Client: Which surface of the target does this minibinder cover?

Consultant: It covers a helical stretch of carbon monoxide dehydrogenase subunit G, from a Gammaproteobacteria bacterium, along with a neighboring strand and loop. All structures and binding effects we discuss are predictions, not measurements.

Client: The target sequence is: MEQSGEYTVSASRERVWEALNDPEVLERCVEGCRSMTVTGEGEFEAVVAAKVGPVKATFTAAIELQDVVAPESYRLQVGVKGGAAGFAKGSAAVQLAECSRDETRLTYHIEGSIGGKLAQIGSRLVQAAARKMAASFFERFAVDIGRSQGV

The starting binder, our first parent sequence, is: SLSPEEREELRRDAVFYYEAALRVYEQGEITEEQFERLRRRFEKAMGAGPEEFKRESEEFFSEVEDVIL

This is the structural model for those sequences.
Amino acid sequence: MEQSGEYTVSASRERVWEALNDPEVLERCVEGCRSMTVTGEGEFEAVVAAKVGPVKATFTAAIELQDVVAPESYRLQVGVKGGAAGFAKGSAAVQLAECSRDETRLTYHIEGSIGGKLAQIGSRLVQAAARKMAASFFERFAVDIGRSQGV
Amino acid sequence: SLSPEEREELRRDAVFYYEAALRVYEQGEITEEQFERLRRRFEKAMGAGPEEFKRESEEFFSEVEDVIL
């Protein structure tokens, strides 16, 4: 399964980079996030209540940062467990490019695999849910970063 | 136009979407009216001619996503 996206954020690349690497910002921006905990250098654990069509569960995501080139790019290795609801694993590549002093283009590419009940609803629907989650995240992220700049 | 393989893939995805909508309905999370609308859209997509099949399938996918995701 693969997915890519692009977003423009009204902040400097340095500000976007700092926010993307702040667990408190991530916790606020991930829909359904119950906790975001640092578990080591470049390692995080997120607990997220999510609904993917008929599948509802609390998922635990283990996240490891790799290939970090600040403030430009990094990769994430992600393992997601939801017990009987299923599991997923994969990676994401994130890149930031300056459009202007106060505008940053963010691009990402996600690839991975799923199993359990999530696999039973089909890859297209799971990918649609992932796109919705990504859109929700960046919508919240844009608001969050704009609030910290404007007030 | 769609290849036979592409059409079969869309058809299979439509069946997955219909089954997901049915499960959500059985869980009581959407109304009978909402489910009946999705069922009619599924039937319309599955009965579409060669020129409309992709568009009708994609419209069905979008409608299911709006309702159950």

How do they meet?

Consultant: The binder's first helix spans both regions. Its D13, F16 and Y17 meet the target's helical stretch from Q120 to L125, while A20, R23, V24 and Q27 gather around target P54 in the loop. The binder's third helix and final residue, L69, lie along target R124 to K132 and reach back to target K51.

Client: How would binding shift if the binder took on R23M/Q27L/L69Y?

Consultant: It would likely weaken sharply. In the parent sequence, R23 and Q27 rest against target P54, with Q27 hydrogen-bonding to its backbone, and L69 nestles against target L125, A128 and A129. Leucine cannot make Q27's side-chain hydrogen bond, but the variant has no reliable predicted placement, so its new contacts are unknown.

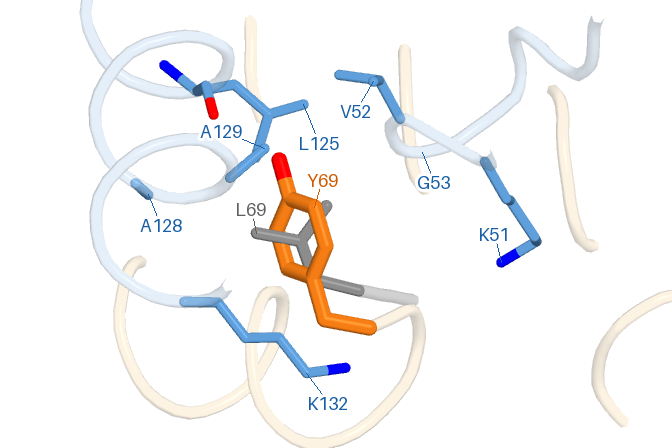
L69Y overlaid on the parent pose near target L125, A128 and A129, with the old side chain gray, the new one orange and target residues blue. The close-ups each come from a single predicted structure, whose polar contacts are dashed; the description keeps to bonds found in a majority of the models.

Client: What's the effect of F16L/Y17D?

Consultant: Negative, and predicted to be strongly so. F16 lies against target Q120, I121 and G122, whereas L16 keeps only G122. Y17 covers target R124 and L125, and D17 trades that for a salt bridge to R124, while binder D13 loses its own. Binder F61, V64 and I68 pick up contact with target L125, apparently without compensating.

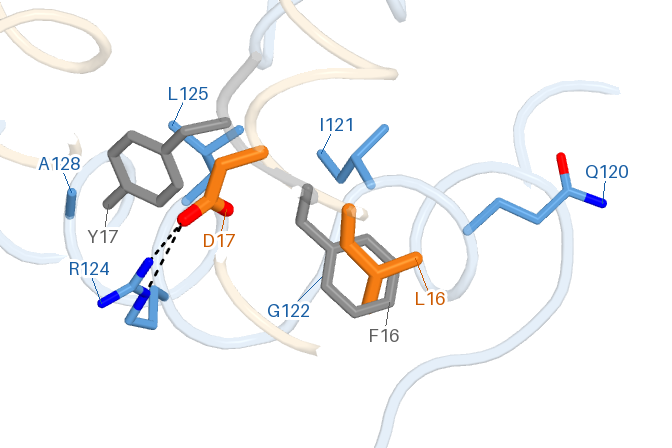
F16L/Y17D beside target Q120, I121, G122, R124 and L125.

Client: Is the R23T/E65Q variant going to bind worse?

Consultant: Yes, much worse, by prediction. Threonine shortens the side chain touching target P54, and glutamine removes the charge from E65, which leans on target A128 in the binder's third helix. No dependable complex emerges to show which matters.

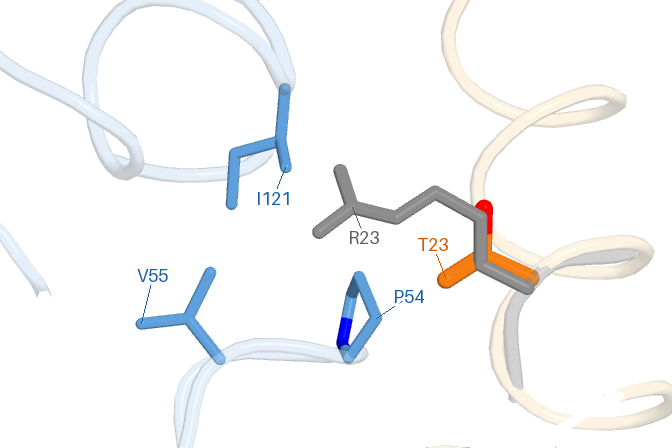
R23T overlaid on the parent pose near target P54 and V55.

Client: How would binding change with E65V/L69Y?

Consultant: It would probably fall a long way. Both original residues touch target A128. Valine is less suited to a helix than glutamate, and tyrosine may fit poorly where leucine meets the target's small alanines. Those are inferences, since the variant's position is uncertain.

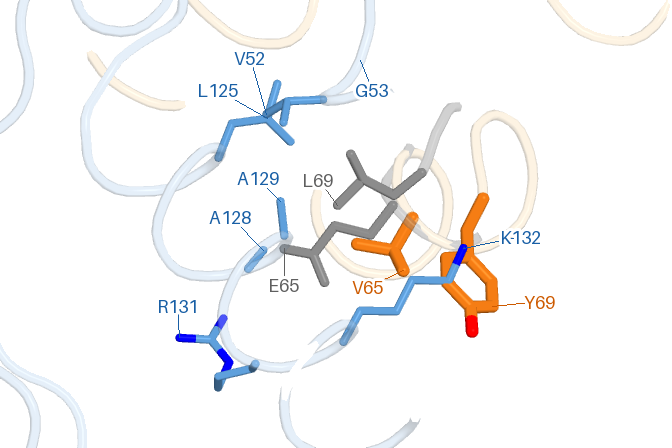
E65V/L69Y overlaid on the parent pose near target A128, A129 and K132.

Client: What does F16W/L69H do to binding?

Consultant: Harm, and a great deal of it in the prediction. Tryptophan enlarges the ring beside target Q120 to G122, and histidine brings a polar ring to leucine's nonpolar patch. Either could interfere, and there is no trustworthy arrangement to inspect.

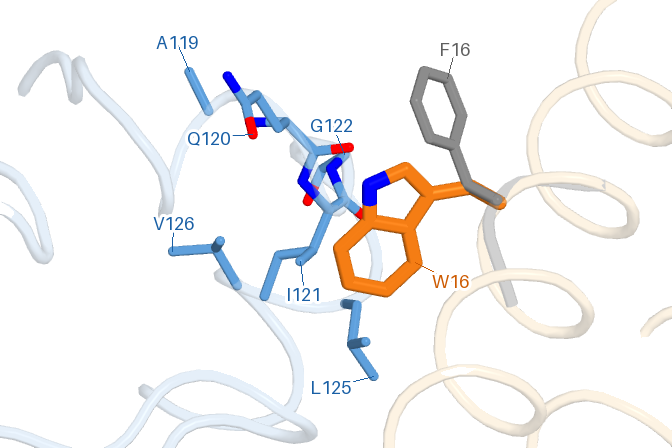
F16W overlaid on the parent pose near target Q120, I121 and G122.

Client: Will the L10W/V24Q/L69Y variant bind worse?

Consultant: Yes, far worse is the expectation. L10 only grazes target R124, but V24 sits against target G53 and P54, where a longer, polar glutamine may be awkward. This variant also lacks a convincing placement. L69Y recurs in these poor results, though always with other swaps.

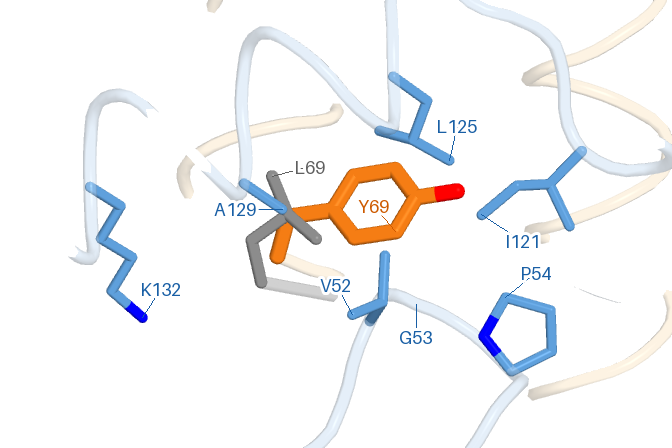
L69Y overlaid on the parent pose near target V52, L125 and A129.

Client: How would binding shift with Y17A/R23E/E29L?

Consultant: It would likely drop steeply. Alanine removes the ring covering target R124 and L125, glutamate reverses the charge beside target P54, and leucine cannot keep E29's salt bridge to target K56. The prediction settles on no clear complex, leaving their shares unresolved.

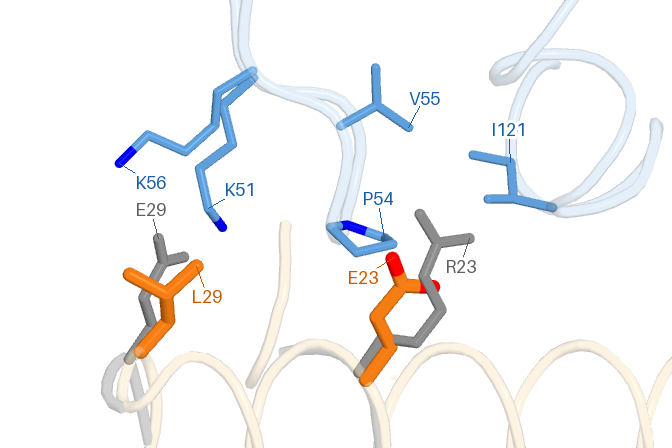
R23E/E29L overlaid on the parent pose near target K51, P54 and K56.

Client: What's the effect of R23W/F61Y/E65K?

Consultant: Negative, by a wide predicted margin. Tryptophan puts a bulky ring by target P54, and tyrosine adds a hydroxyl where F61 meets target R124. Lysine at 65 might be repelled by the target helix's arginines and lysine, but the variant's contacts cannot be read reliably.

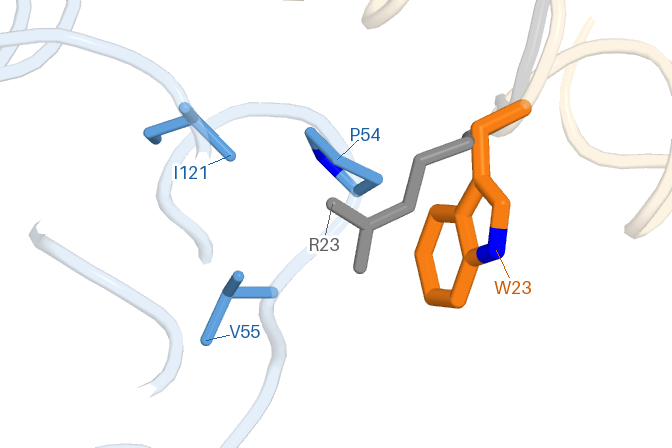
R23W overlaid on the parent pose near target P54, V55 and I121.

Client: Is Q27I/F61D/L69W going to bind worse?

Consultant: Yes, it is predicted to be much weaker. Isoleucine cannot supply Q27's hydrogen bond to target P54, aspartate replaces the ring against target R124, and tryptophan greatly enlarges the last residue. With no credible docking, I cannot single one out.

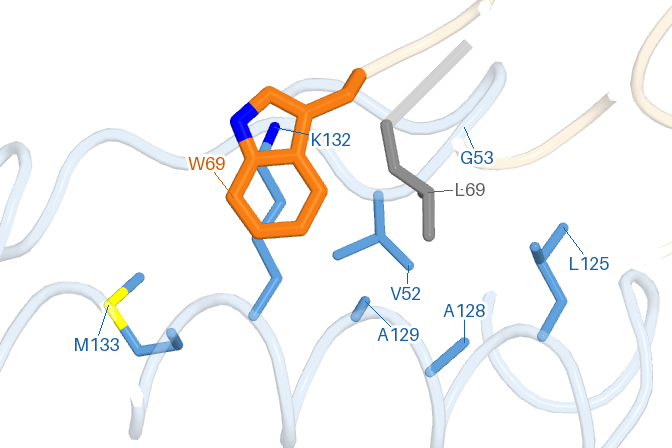
L69W overlaid on the parent pose near target L125, A128, A129 and K132.

Client: How would binding shift if the binder took on E19K/R23Q?

Consultant: It would probably strengthen, so this variant becomes the parent sequence. Position 19, on the first helix, has no persistent target contact with either residue, and Q23 rests on target P54 as R23 does. The contacts don't explain the gain. Shedding arginine's charge near a lysine-rich surface might help, but neither swap is tested alone.

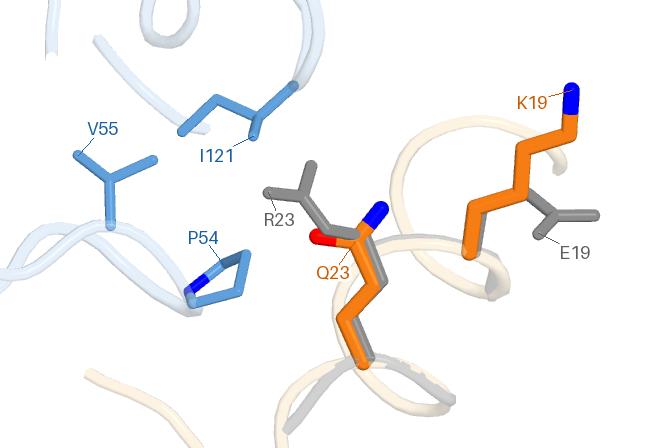
E19K/R23Q with target P54, V55 and I121.

Client: What's the effect of F16L/E29G/E51G?

Consultant: Positive, according to the prediction, and all three swaps join the parent sequence. L16 only brushes target Q120 to G122, where phenylalanine lies firmly. G29 gives up the salt bridges E29 now makes to target K51 and K56, and binder position 51 has no lasting contact before or after. Lost contacts cannot account for an improvement, though the glycines might ease the binder's loops. The result does point to Y17D as the likelier problem in F16L/Y17D.

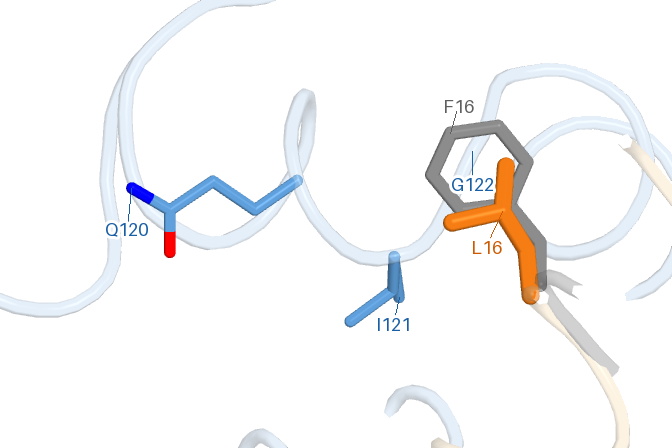
F16L beside target Q120, I121 and G122.

Client: Is the Y17D/Q27Y/L69V variant going to bind worse?

Consultant: Yes, far worse in the model. In the current parent sequence, Y17 also hydrogen-bonds to the backbone of target R124, and L69 also reaches target V52. D17 trades that bond for a salt bridge to R124, and binder D13 again loses its own. Y27 touches target P54 without the hydrogen bond, V69 falls short of target V52 and L125, and binder I68 loses its backbone bond to target K51. New salt bridges from binder E65 to target R124 and R131 seem a poor exchange.

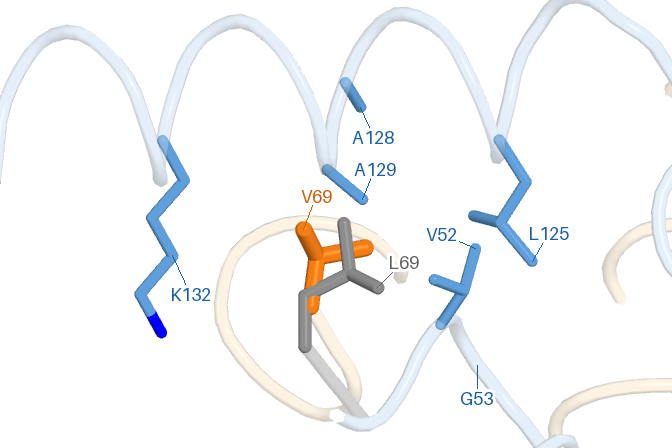
L69V near target V52, L125, A128 and A129.

Client: How would binding respond to E65M/L69R?

Consultant: It would likely weaken greatly. Methionine removes the negative charge beside target A128, and arginine brings a positive one to a nonpolar patch bordered by target K132. That looks unfavorable, although no reliable structure backs the explanation.

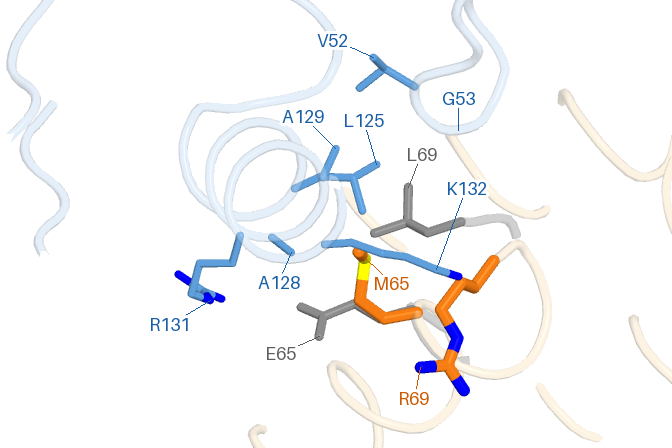
E65M/L69R overlaid on the parent pose near target A128, R131 and K132.

Client: And the effect of D13Y/F61W/I68E?

Consultant: Negative, with a large predicted loss. Tyrosine cannot form D13's salt bridge to target R124, tryptophan enlarges the ring against that same arginine, and glutamate puts a charge where I68 touches target G53. Where this variant would sit is unclear.

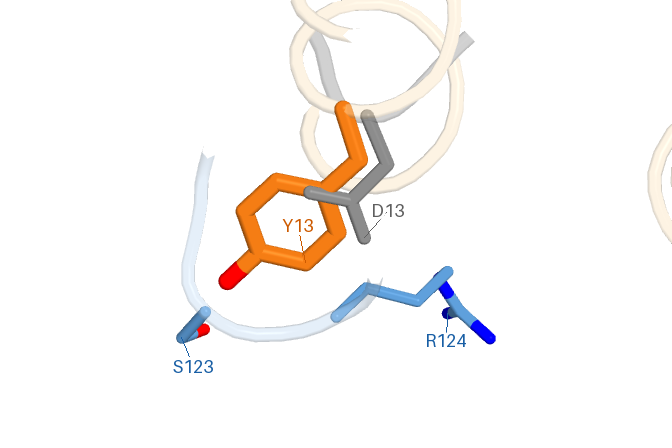
D13Y overlaid on the parent pose beside target S123 and R124.

Client: Does D13E/I68E bind worse?

Consultant: Yes, much worse, as modelled, and again without a well-defined complex. E13 keeps the charge that pairs with target R124 but lengthens its reach, while E68 replaces the nonpolar side chain at target G53. I68E is the more drastic chemical change, but either could be responsible.

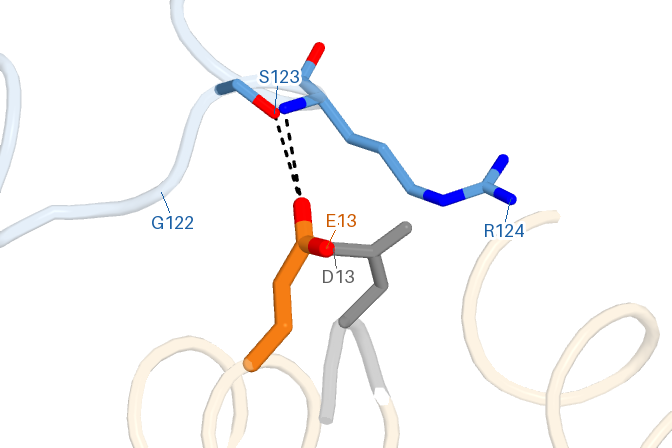
D13E near target G122, S123 and R124.

Client: How would binding shift with L10A/L69H?

Consultant: It would probably weaken substantially. L10 hardly reaches target R124, so suspicion falls on losing L69's fit against target V52, L125, A128 and A129. Still, the variant has no dependable placement, and L10 could matter to the binder's own fold.

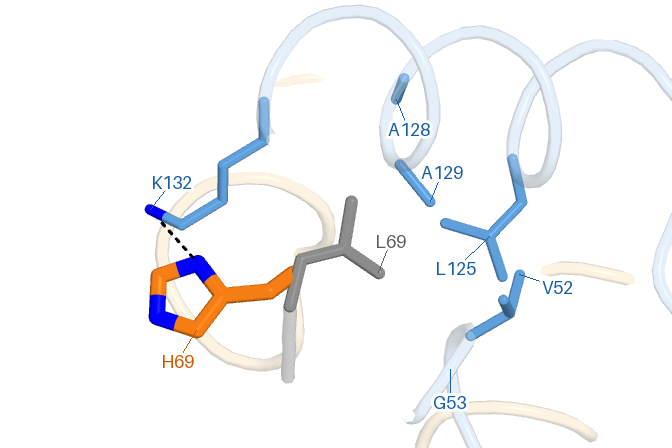
L69H near target V52, L125, A128 and A129.

Client: What's the effect of E65K/I68T/L69I?

Consultant: Negative, and heavily so by prediction. Lysine reverses the charge beside target A128, threonine shrinks the side chain at target G53, and isoleucine moves leucine's branch closer to the backbone. Shape may matter as well as greasiness at 69, but the new contacts are unresolved and the swaps inseparable.

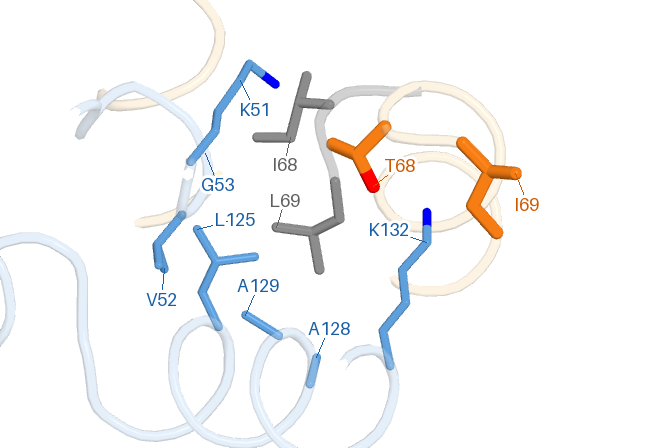
I68T/L69I overlaid on the parent pose near target K51, G53, L125 and A129.

Client: Is the Y17S/Q23E variant going to bind worse?

Consultant: Yes, it is expected to bind far worse. S17 still touches target L125 but loses tyrosine's packing and backbone hydrogen bond at target R124. E23 stays on target P54 and adds a salt bridge to target K117, while binder E58 gains one to R124. Added charge pairs apparently cannot make up for the missing ring.

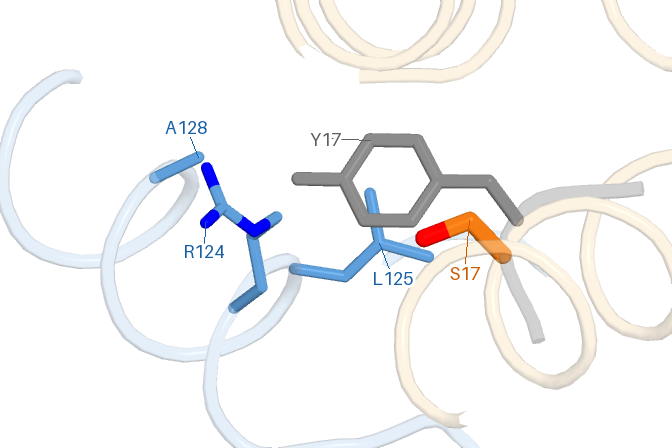
Y17S near target R124, L125 and A128.

Client: Which design comes out best overall?

Consultant: The one carrying F16L/E19K/R23Q/E29G/E51G. It is predicted to bind far better than the start, with a confidently modelled interface. Its sequence is: SLSPEEREELRRDAVLYYKAALQVYEQGGITEEQFERLRRRFEKAMGAGPGEFKRESEEFFSEVEDVIL

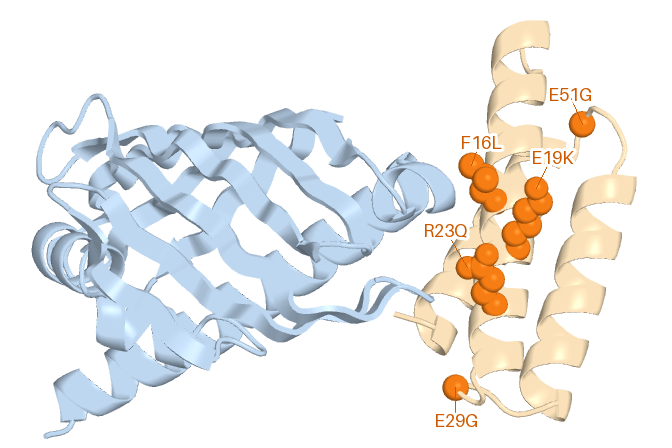
The final complex, with the target pale blue, the binder pale orange and side chains that differ from the start as orange spheres.

Client: So what does this target want from a binder?

Consultant: The predictions favor keeping three groups of contacts. Around target R124, they favor a short acid at D13, an aromatic ring at F61, and Y17, which covers both R124 and L125 and adds a backbone hydrogen bond. Around target P54, they favor compact nonpolar A20 and V24, neutral Q23, and Q27 to bond with the backbone. At the binder's tail, they favor E65 against target A128, nonpolar I68 against target G53, and leucine at 69 against target V52, L125, A128 and A129. The backbones of those last two residues also bond to target K51 and K132.

The ring at binder position 16 and the salt bridges from position 29 appear dispensable. The predictions argue against shrinking Y17, replacing L69 even with a similar residue, charging position 68, or trading close packing and backbone hydrogen bonds for extra salt bridges. Every variant combines swaps, so each single-position preference remains an inference.